User: The target is a DUF1508 domain-containing protein from Catenulispora, possibly just one domain of it: MPAALVVRSAQDGELTWVLLAANGRPLARSASAYRTDEALVAAWRELVVDRDALSIRLGRDGSGPDWWWTAALPARSTGGPGGRGRRGGTGPGDGAVVARSARGYLRPDQCRSGASGFLSALSGFSSRLR
The starting minibinder is: SVTVRVRAAPGERVLVAVDGRPLLVRFVYRPDAAPGTTVRAPVRDASGRRHRYAAEHLPDDRIRIRVD

The two are predicted to dock like this:
């Protein structure tokens, strides 16, 4: 049974997604909101296509006991000079956060396993784009 | 057809990979619907081609999706 993506509408009409594992458990949530179905689907497709470039970071949420992960795609940086130069470093792992864990985890190894499950589920969405 | 397990609120929309394509199959999720209750609607694939889908409610929070 494949993973499923559920699209939710916020009160202001913005759209977010939640990725469910095959057993129905939430794995990941969008880090952004989208104005239209088309924008959400395009962002999701890019995430699936570029999944091997994702950078996963684990961390704790403030003073809480739970561990969380985020997933970021590399930022497209010009690195060149000009009127609008680079605004801050583009070190390894810097980029736009596109997804985050759908739940907190008590232990960091559980959180890392959750992130691995997310990446595995993305592989199930790889498409024959033709 | 593909069957997915969905734990979603009523009215949430489901995006499912059908035939290896990520299609947004839009339906109103009704957890209290009788088994066999089916919603049908058009859907577009990544190339813009129109299809029709049927989403059938199954027991145990499952939805069977078929695209014609």

Advisor: All structures and binding changes here are computed predictions, not measurements.

User: What does Arg62Trp do to the binder's affinity?

Advisor: It raises predicted affinity, so Trp62 stays. In the binder's sixth strand, Arg62 touches target Met1; tryptophan also reaches Asn23, perhaps through its broad ring. The pose shifts too: binder Pro22 meets target Val41 and Arg45, and binder Gly20 hydrogen-bonds to Arg45, while packing against target Val7 and Trp44 is reduced.

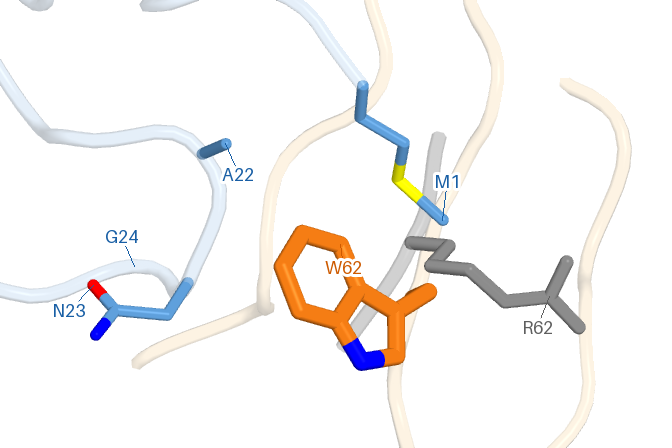
Arg62Trp near target Met1, Asn23 and Gly24, with the old side chain gray, the new orange and target residues blue. Throughout, dashed lines are the polar contacts of just the one model drawn; the text goes by what most predictions agree on, which may be fewer bonds.

User: Is binder Arg13Leu a gain, a loss or neutral?

Advisor: A large predicted loss. Arg13, in the second strand, makes a backbone hydrogen bond with target Val7 and a salt bridge with Asp37. Leucine cannot supply that charge, which may be why no reliable complex emerges.

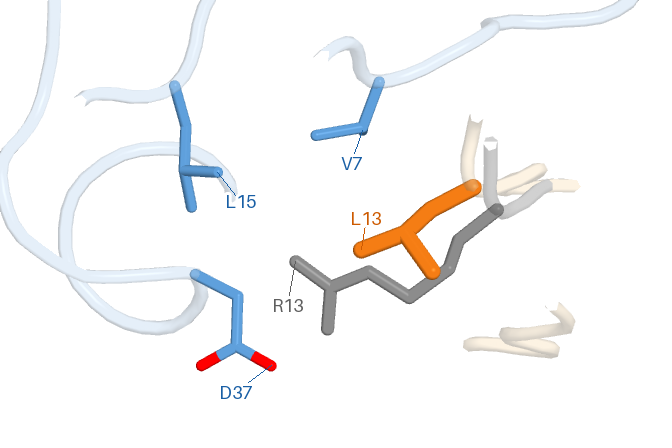
Arg13Leu near target Val7 and Asp37.

User: I need a binder at least as good as the best design so far. Does Leu15Ile clear that bar?

Advisor: No, it is predicted to fall far short. Binder Leu15 lies against target Leu5, and their backbones hydrogen-bond. Isoleucine leaves the binding pose uncertain. It is equally hydrophobic, so its branching close to the backbone may be the problem.

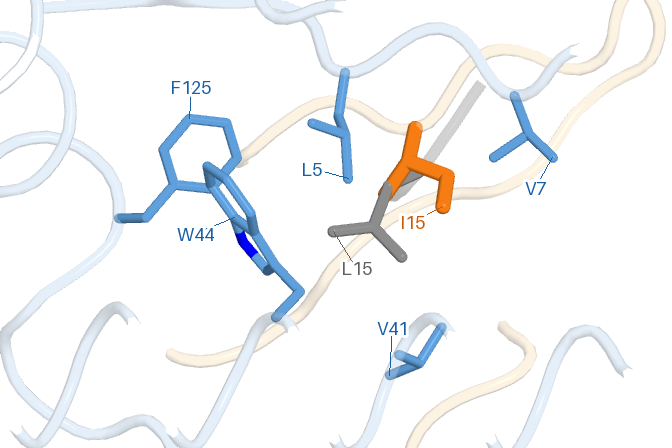
Leu15Ile near target Leu5, Val7 and Trp44.

User: Would binder Leu24Met count as affinity-maturing?

Advisor: No, it sharply erodes predicted affinity. From the third strand, Leu24 nestles against target Val7, Asp37 and Val41. The mutant has no dependable pose, suggesting that this patch suits compact leucine better than long, flexible methionine.

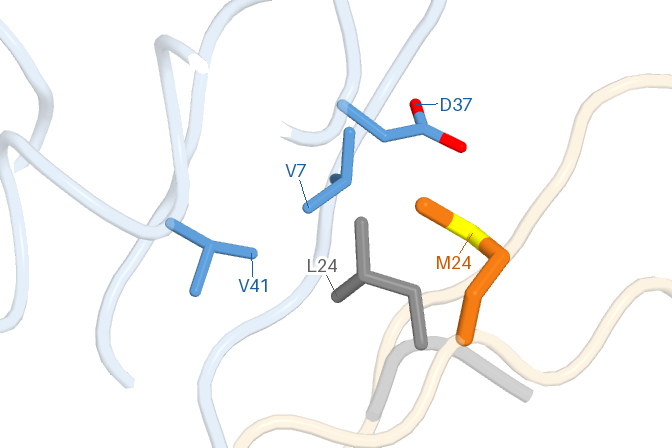
Leu24Met near target Val7, Asp37 and Val41.

User: How does Ala17Lys affect the binder's affinity?

Advisor: It lowers predicted affinity greatly. Ala17, in the second strand, only grazes target Arg128 and Leu129. Lysine would bring a positive charge near that arginine, and repulsion could explain why the mutant finds no convincing placement.

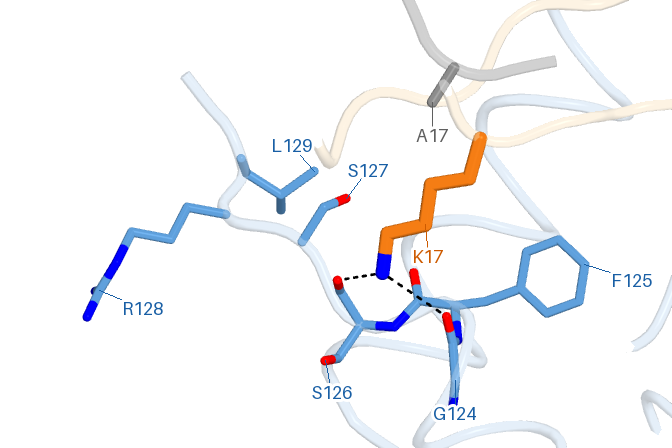
Ala17Lys near target Phe125, Arg128 and Leu129.

User: How would you label binder Arg13Tyr: gain, loss or neutral?

Advisor: A large predicted loss, with no trustworthy pose. Tyrosine can donate a hydrogen bond but, like leucine, cannot replace the salt bridge to target Asp37.

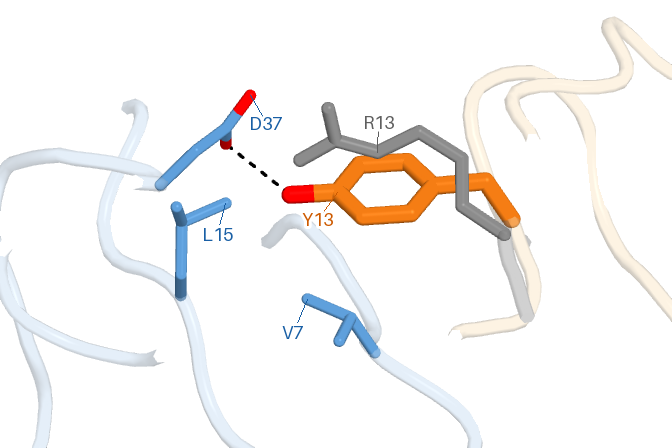
Arg13Tyr near target Val7 and Asp37.

User: Does Glu12Asp at least match the best design so far?

Advisor: Yes, it is predicted to surpass it, and Asp12 is carried forward. Either acid in this binder loop touches target Val6 and forms a salt bridge with Arg8. Elsewhere, binder Pro22 gains target Leu129, while binder Gly20 loses its bond to Arg45. These contacts do not clearly explain the gain.

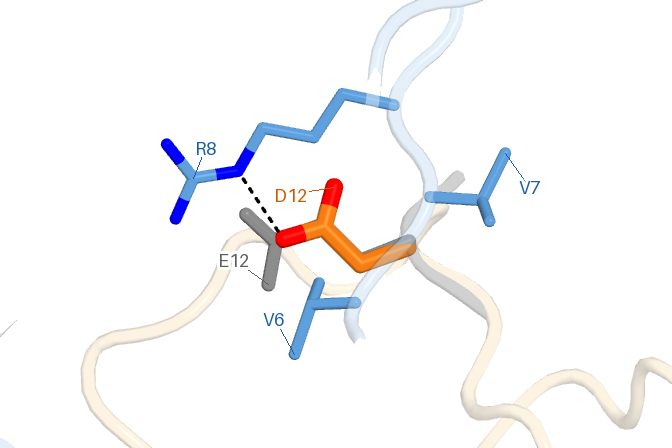
Glu12Asp near target Val6 and Arg8.

User: With Asp12 in place, is Arg13Leu affinity-maturing?

Advisor: No, predicted affinity drops steeply again. Arg13 still pairs with target Asp37 in this background, and without it the pose is unresolved.

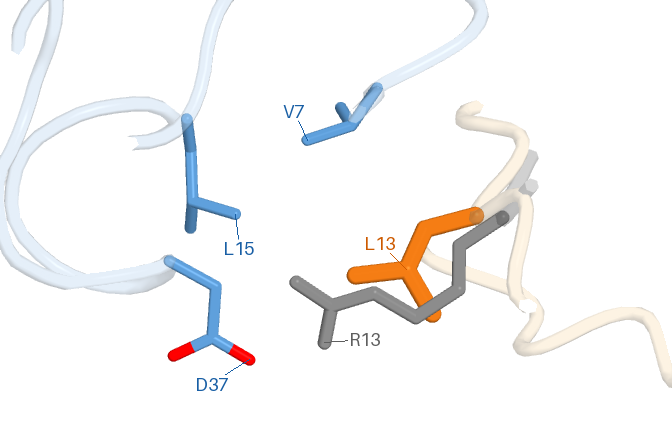
Arg13Leu near target Val7 and Asp37.

User: What does binder Asp12Ser do to affinity?

Advisor: It greatly lowers predicted affinity, leaving no reliable pose. Serine is polar but cannot keep the salt bridge to target Arg8. Since both acids work here, negative charge seems to be what matters.

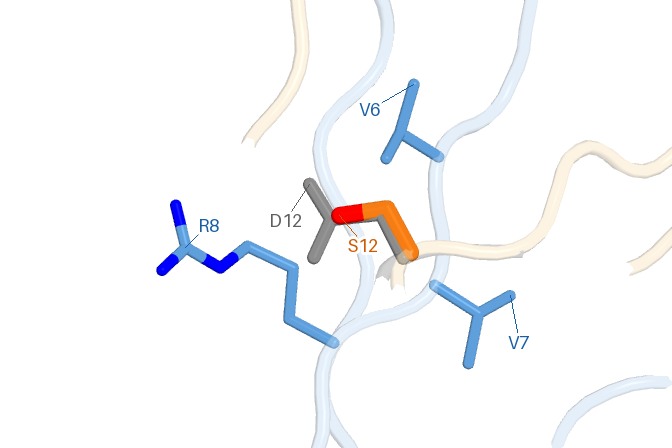
Asp12Ser near target Val6 and Arg8.

User: Are binder Arg13Leu and Ala46Leu together a gain, a loss or neutral?

Advisor: A large predicted loss, again without a credible complex. Ala46 sits in a loop with no lasting target contact. Arg13Leu alone, which removes the bridge to target Asp37, is already this damaging, so Leu46's own effect is unknown.

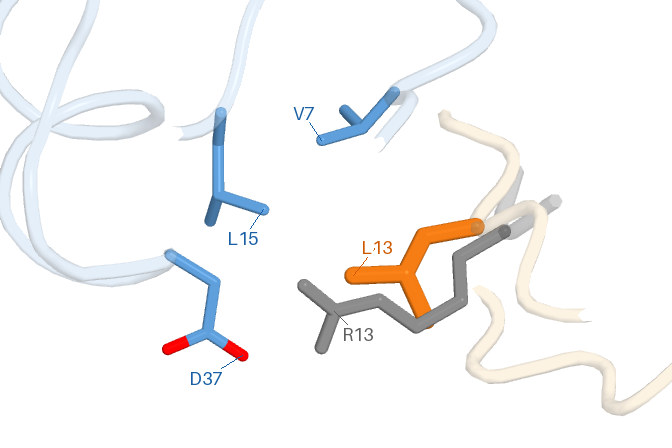
Arg13Leu near target Val7 and Asp37.

User: Is Arg21Lys at least as good as the best design so far?

Advisor: Yes, it roughly matches it in predicted binding, though Arg21 is retained. This third-strand arginine only brushes target Arg130, and lysine makes no consistent contact, so there is apparently little to lose.

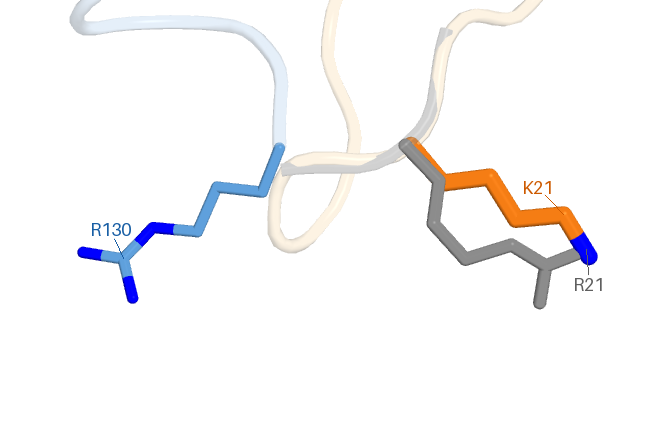
Arg21Lys near target Arg130.

User: Do binder Ala8Gly and Asp12Glu together mature affinity?

Advisor: Yes, predicted affinity improves, and both swaps are kept. Glu12 holds target Val6 and Arg8 just as Asp12 does, while loop position 8 has no stable contact before or after. This mutant differs from the earlier, lower-ranked Trp62 design only by Gly8, which points to the glycine. It may let the loop relax, but the contacts do not show how it helps.

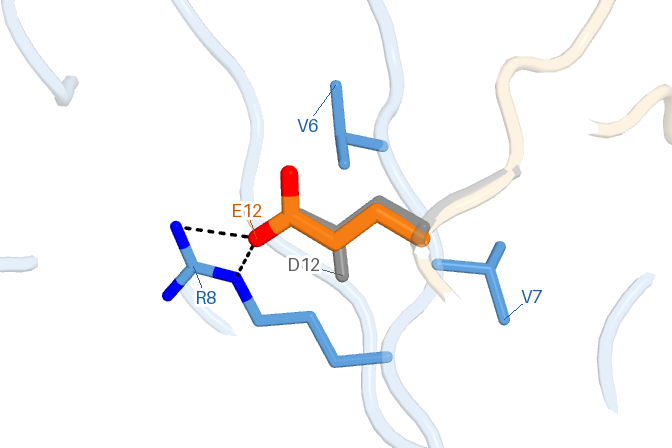
Asp12Glu near target Val6 and Arg8.

User: What do binder Val6Ala and Ala54Val do to affinity?

Advisor: They raise predicted affinity, and both carry forward. These positions, in the first and fifth strands, make no sustained target contact in either form. Packing within the binder might change, but the contacts give no explanation, and neither swap can be credited alone.

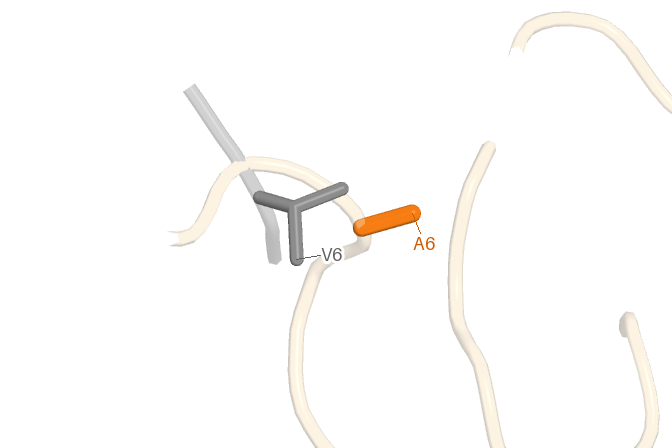
Binder Val6Ala, with no target residue close enough to draw.

User: Gain, loss or neutral for binder Asp19Gly with Pro22Ala?

Advisor: A large predicted loss. Pro22, in the third strand, rests on target Val41, Arg45 and Leu129; alanine only skims Val41 and Leu129. Loop position 19 gives up its faint touch on target Arg130. Binder Ala17 gains target Arg128, but binder Phe27 loses target Val6. Losing proline's packing is a plausible cause, though the swaps are not separated.

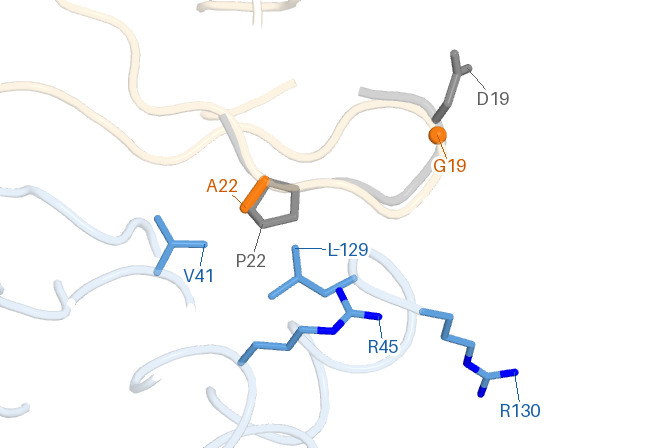
Pro22Ala and Asp19Gly near target Val41, Arg45, Leu129 and Arg130.

User: Does Val2Ile with Asp19Met measure up to the best design so far?

Advisor: No, its predicted binding falls far short. Binder loop residue Val2 sits against target Ala4, whereas isoleucine only glances off Ala3, Ala4 and Arg128. Met19 loses aspartate's light contact with target Arg130. Poorer packing or the lost negative charge could be responsible.

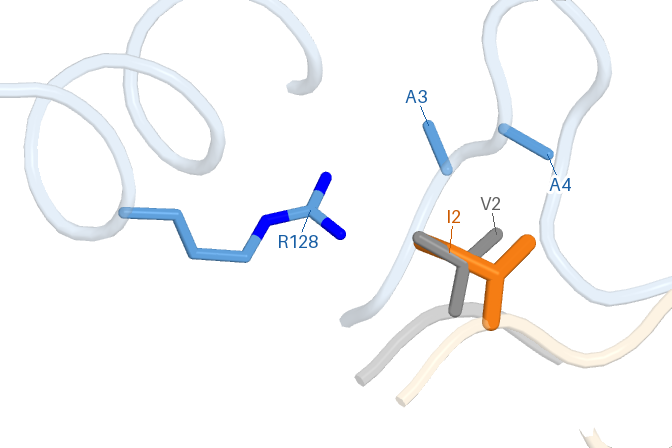
Val2Ile near target Ala3, Ala4 and Arg128.

User: Would binder Ala17Leu be affinity-maturing?

Advisor: No, predicted affinity stays flat, and Ala17 remains. Leucine turns a marginal contact with target Arg128 into real packing, without benefit. Since a larger side chain fits, lysine's earlier trouble more likely reflects charge than bulk.

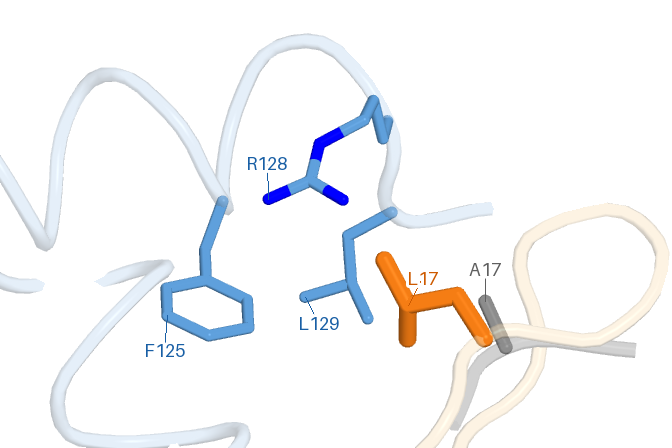
Ala17Leu near target Phe125, Arg128 and Leu129.

User: What does Arg13Leu do to affinity in the best design so far?

Advisor: It lowers predicted affinity drastically, leaving no clear pose. The swaps adopted since do not appear to lessen the reliance on the salt bridge to target Asp37.

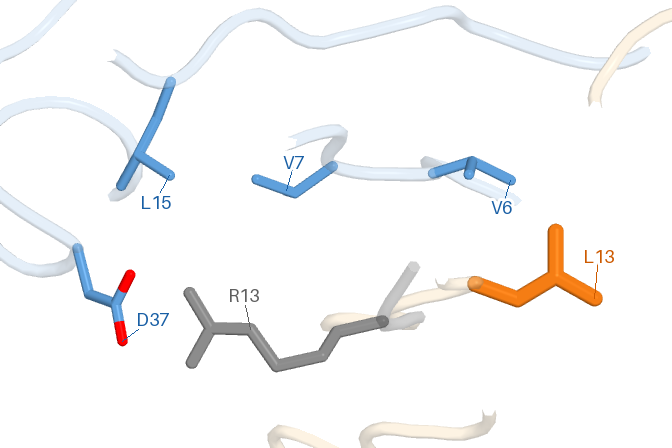
Arg13Leu near target Val6, Val7 and Asp37.

User: Is binder Ala55Gln a gain, a loss or neutral?

Advisor: A predicted loss. Neither residue at this fifth-strand position keeps contact with the target, so the effect is probably indirect. Binder Trp62 picks up target Gly24, while binder Phe27 comes off target Val6.

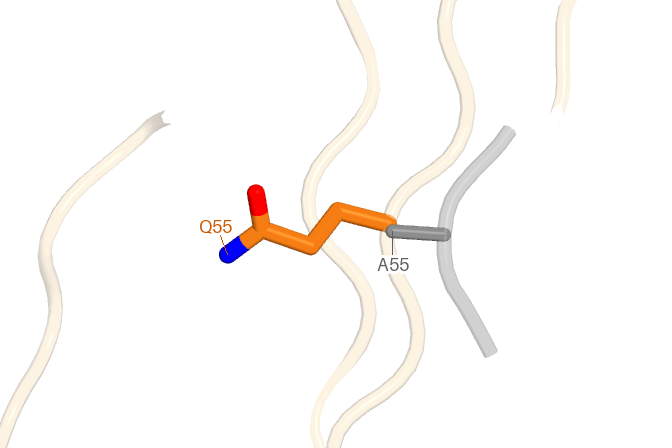
Binder Ala55Gln, with no target residue close enough to draw.

User: Does Val2Asp with Asp19Gly equal or beat the best design so far?

Advisor: Yes, it is predicted to beat it, and both swaps stay. Binder position 2 trades target Ala4 for a salt bridge with Arg128. Gly19 forms a backbone hydrogen bond to target Arg130, which aspartate only grazed. Binder Val4 now covers target Ala4, and binder Arg5 meets target Met1 and hydrogen-bonds to the Ala22 backbone. Neither swap is isolated, but this shows that Gly19 is not always harmful.

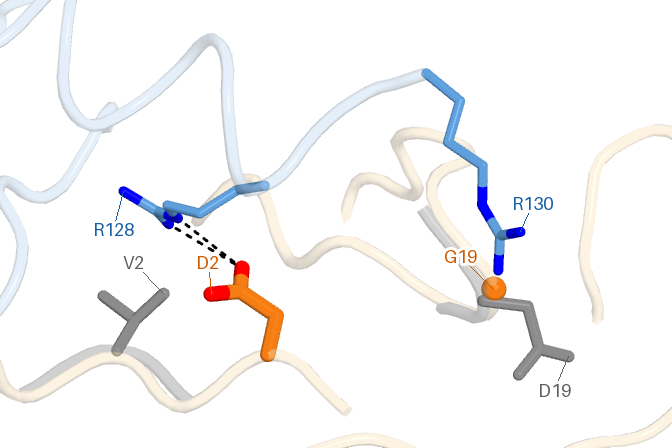
Val2Asp and Asp19Gly near target Arg128 and Arg130, with the old binder laid onto the new pose.

User: Which design is best overall, and what does this target want?

Advisor: That last mutant, which has a confidently modelled interface and is predicted to bind far better than the start. It carries Val2Asp, Val6Ala, Ala8Gly, Asp19Gly, Ala54Val and Arg62Trp: SDTVRARGAPGERVLVAVGGRPLLVRFVYRPDAAPGTTVRAPVRDASGRRHRYVAEHLPDDWIRIRVD

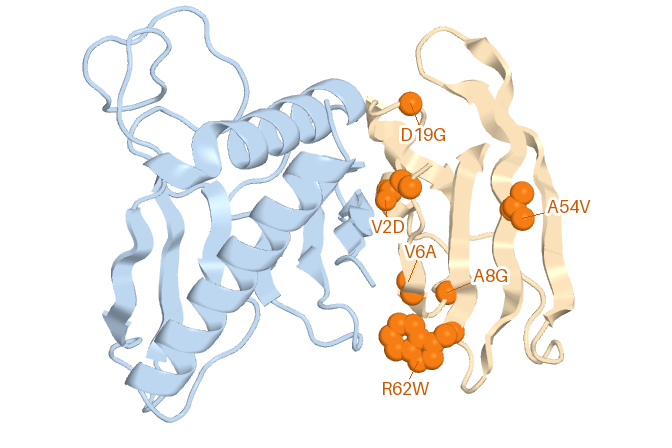
The final complex, with the target pale blue, the binder pale orange and side chains that differ from the start as orange spheres.

The predictions favor a binder strand that pairs with the target's backbone at Leu5 and Val7, supported by complementary charges. That means arginine at binder position 13 for target Asp37, and either acid at 12 for target Arg8. Aspartate at 2 and glycine at 19, favored as a pair, engage target Arg128 and Arg130.

For packing, they favor binder Leu15 on target Leu5, binder Leu24 on target Val7 and Val41, and binder Trp62 by target Asn23 and Gly24. Binder Pro22 against target Val41, Arg45 and Leu129 also looks worth keeping, on less direct evidence. Away from the interface, they favor Gly8 and the Ala6 and Val54 pair.

They argue against uncharged residues at binder positions 12 and 13, lysine at 17 and glutamine at 55, and against even the conservative swaps to isoleucine at 15 or methionine at 24.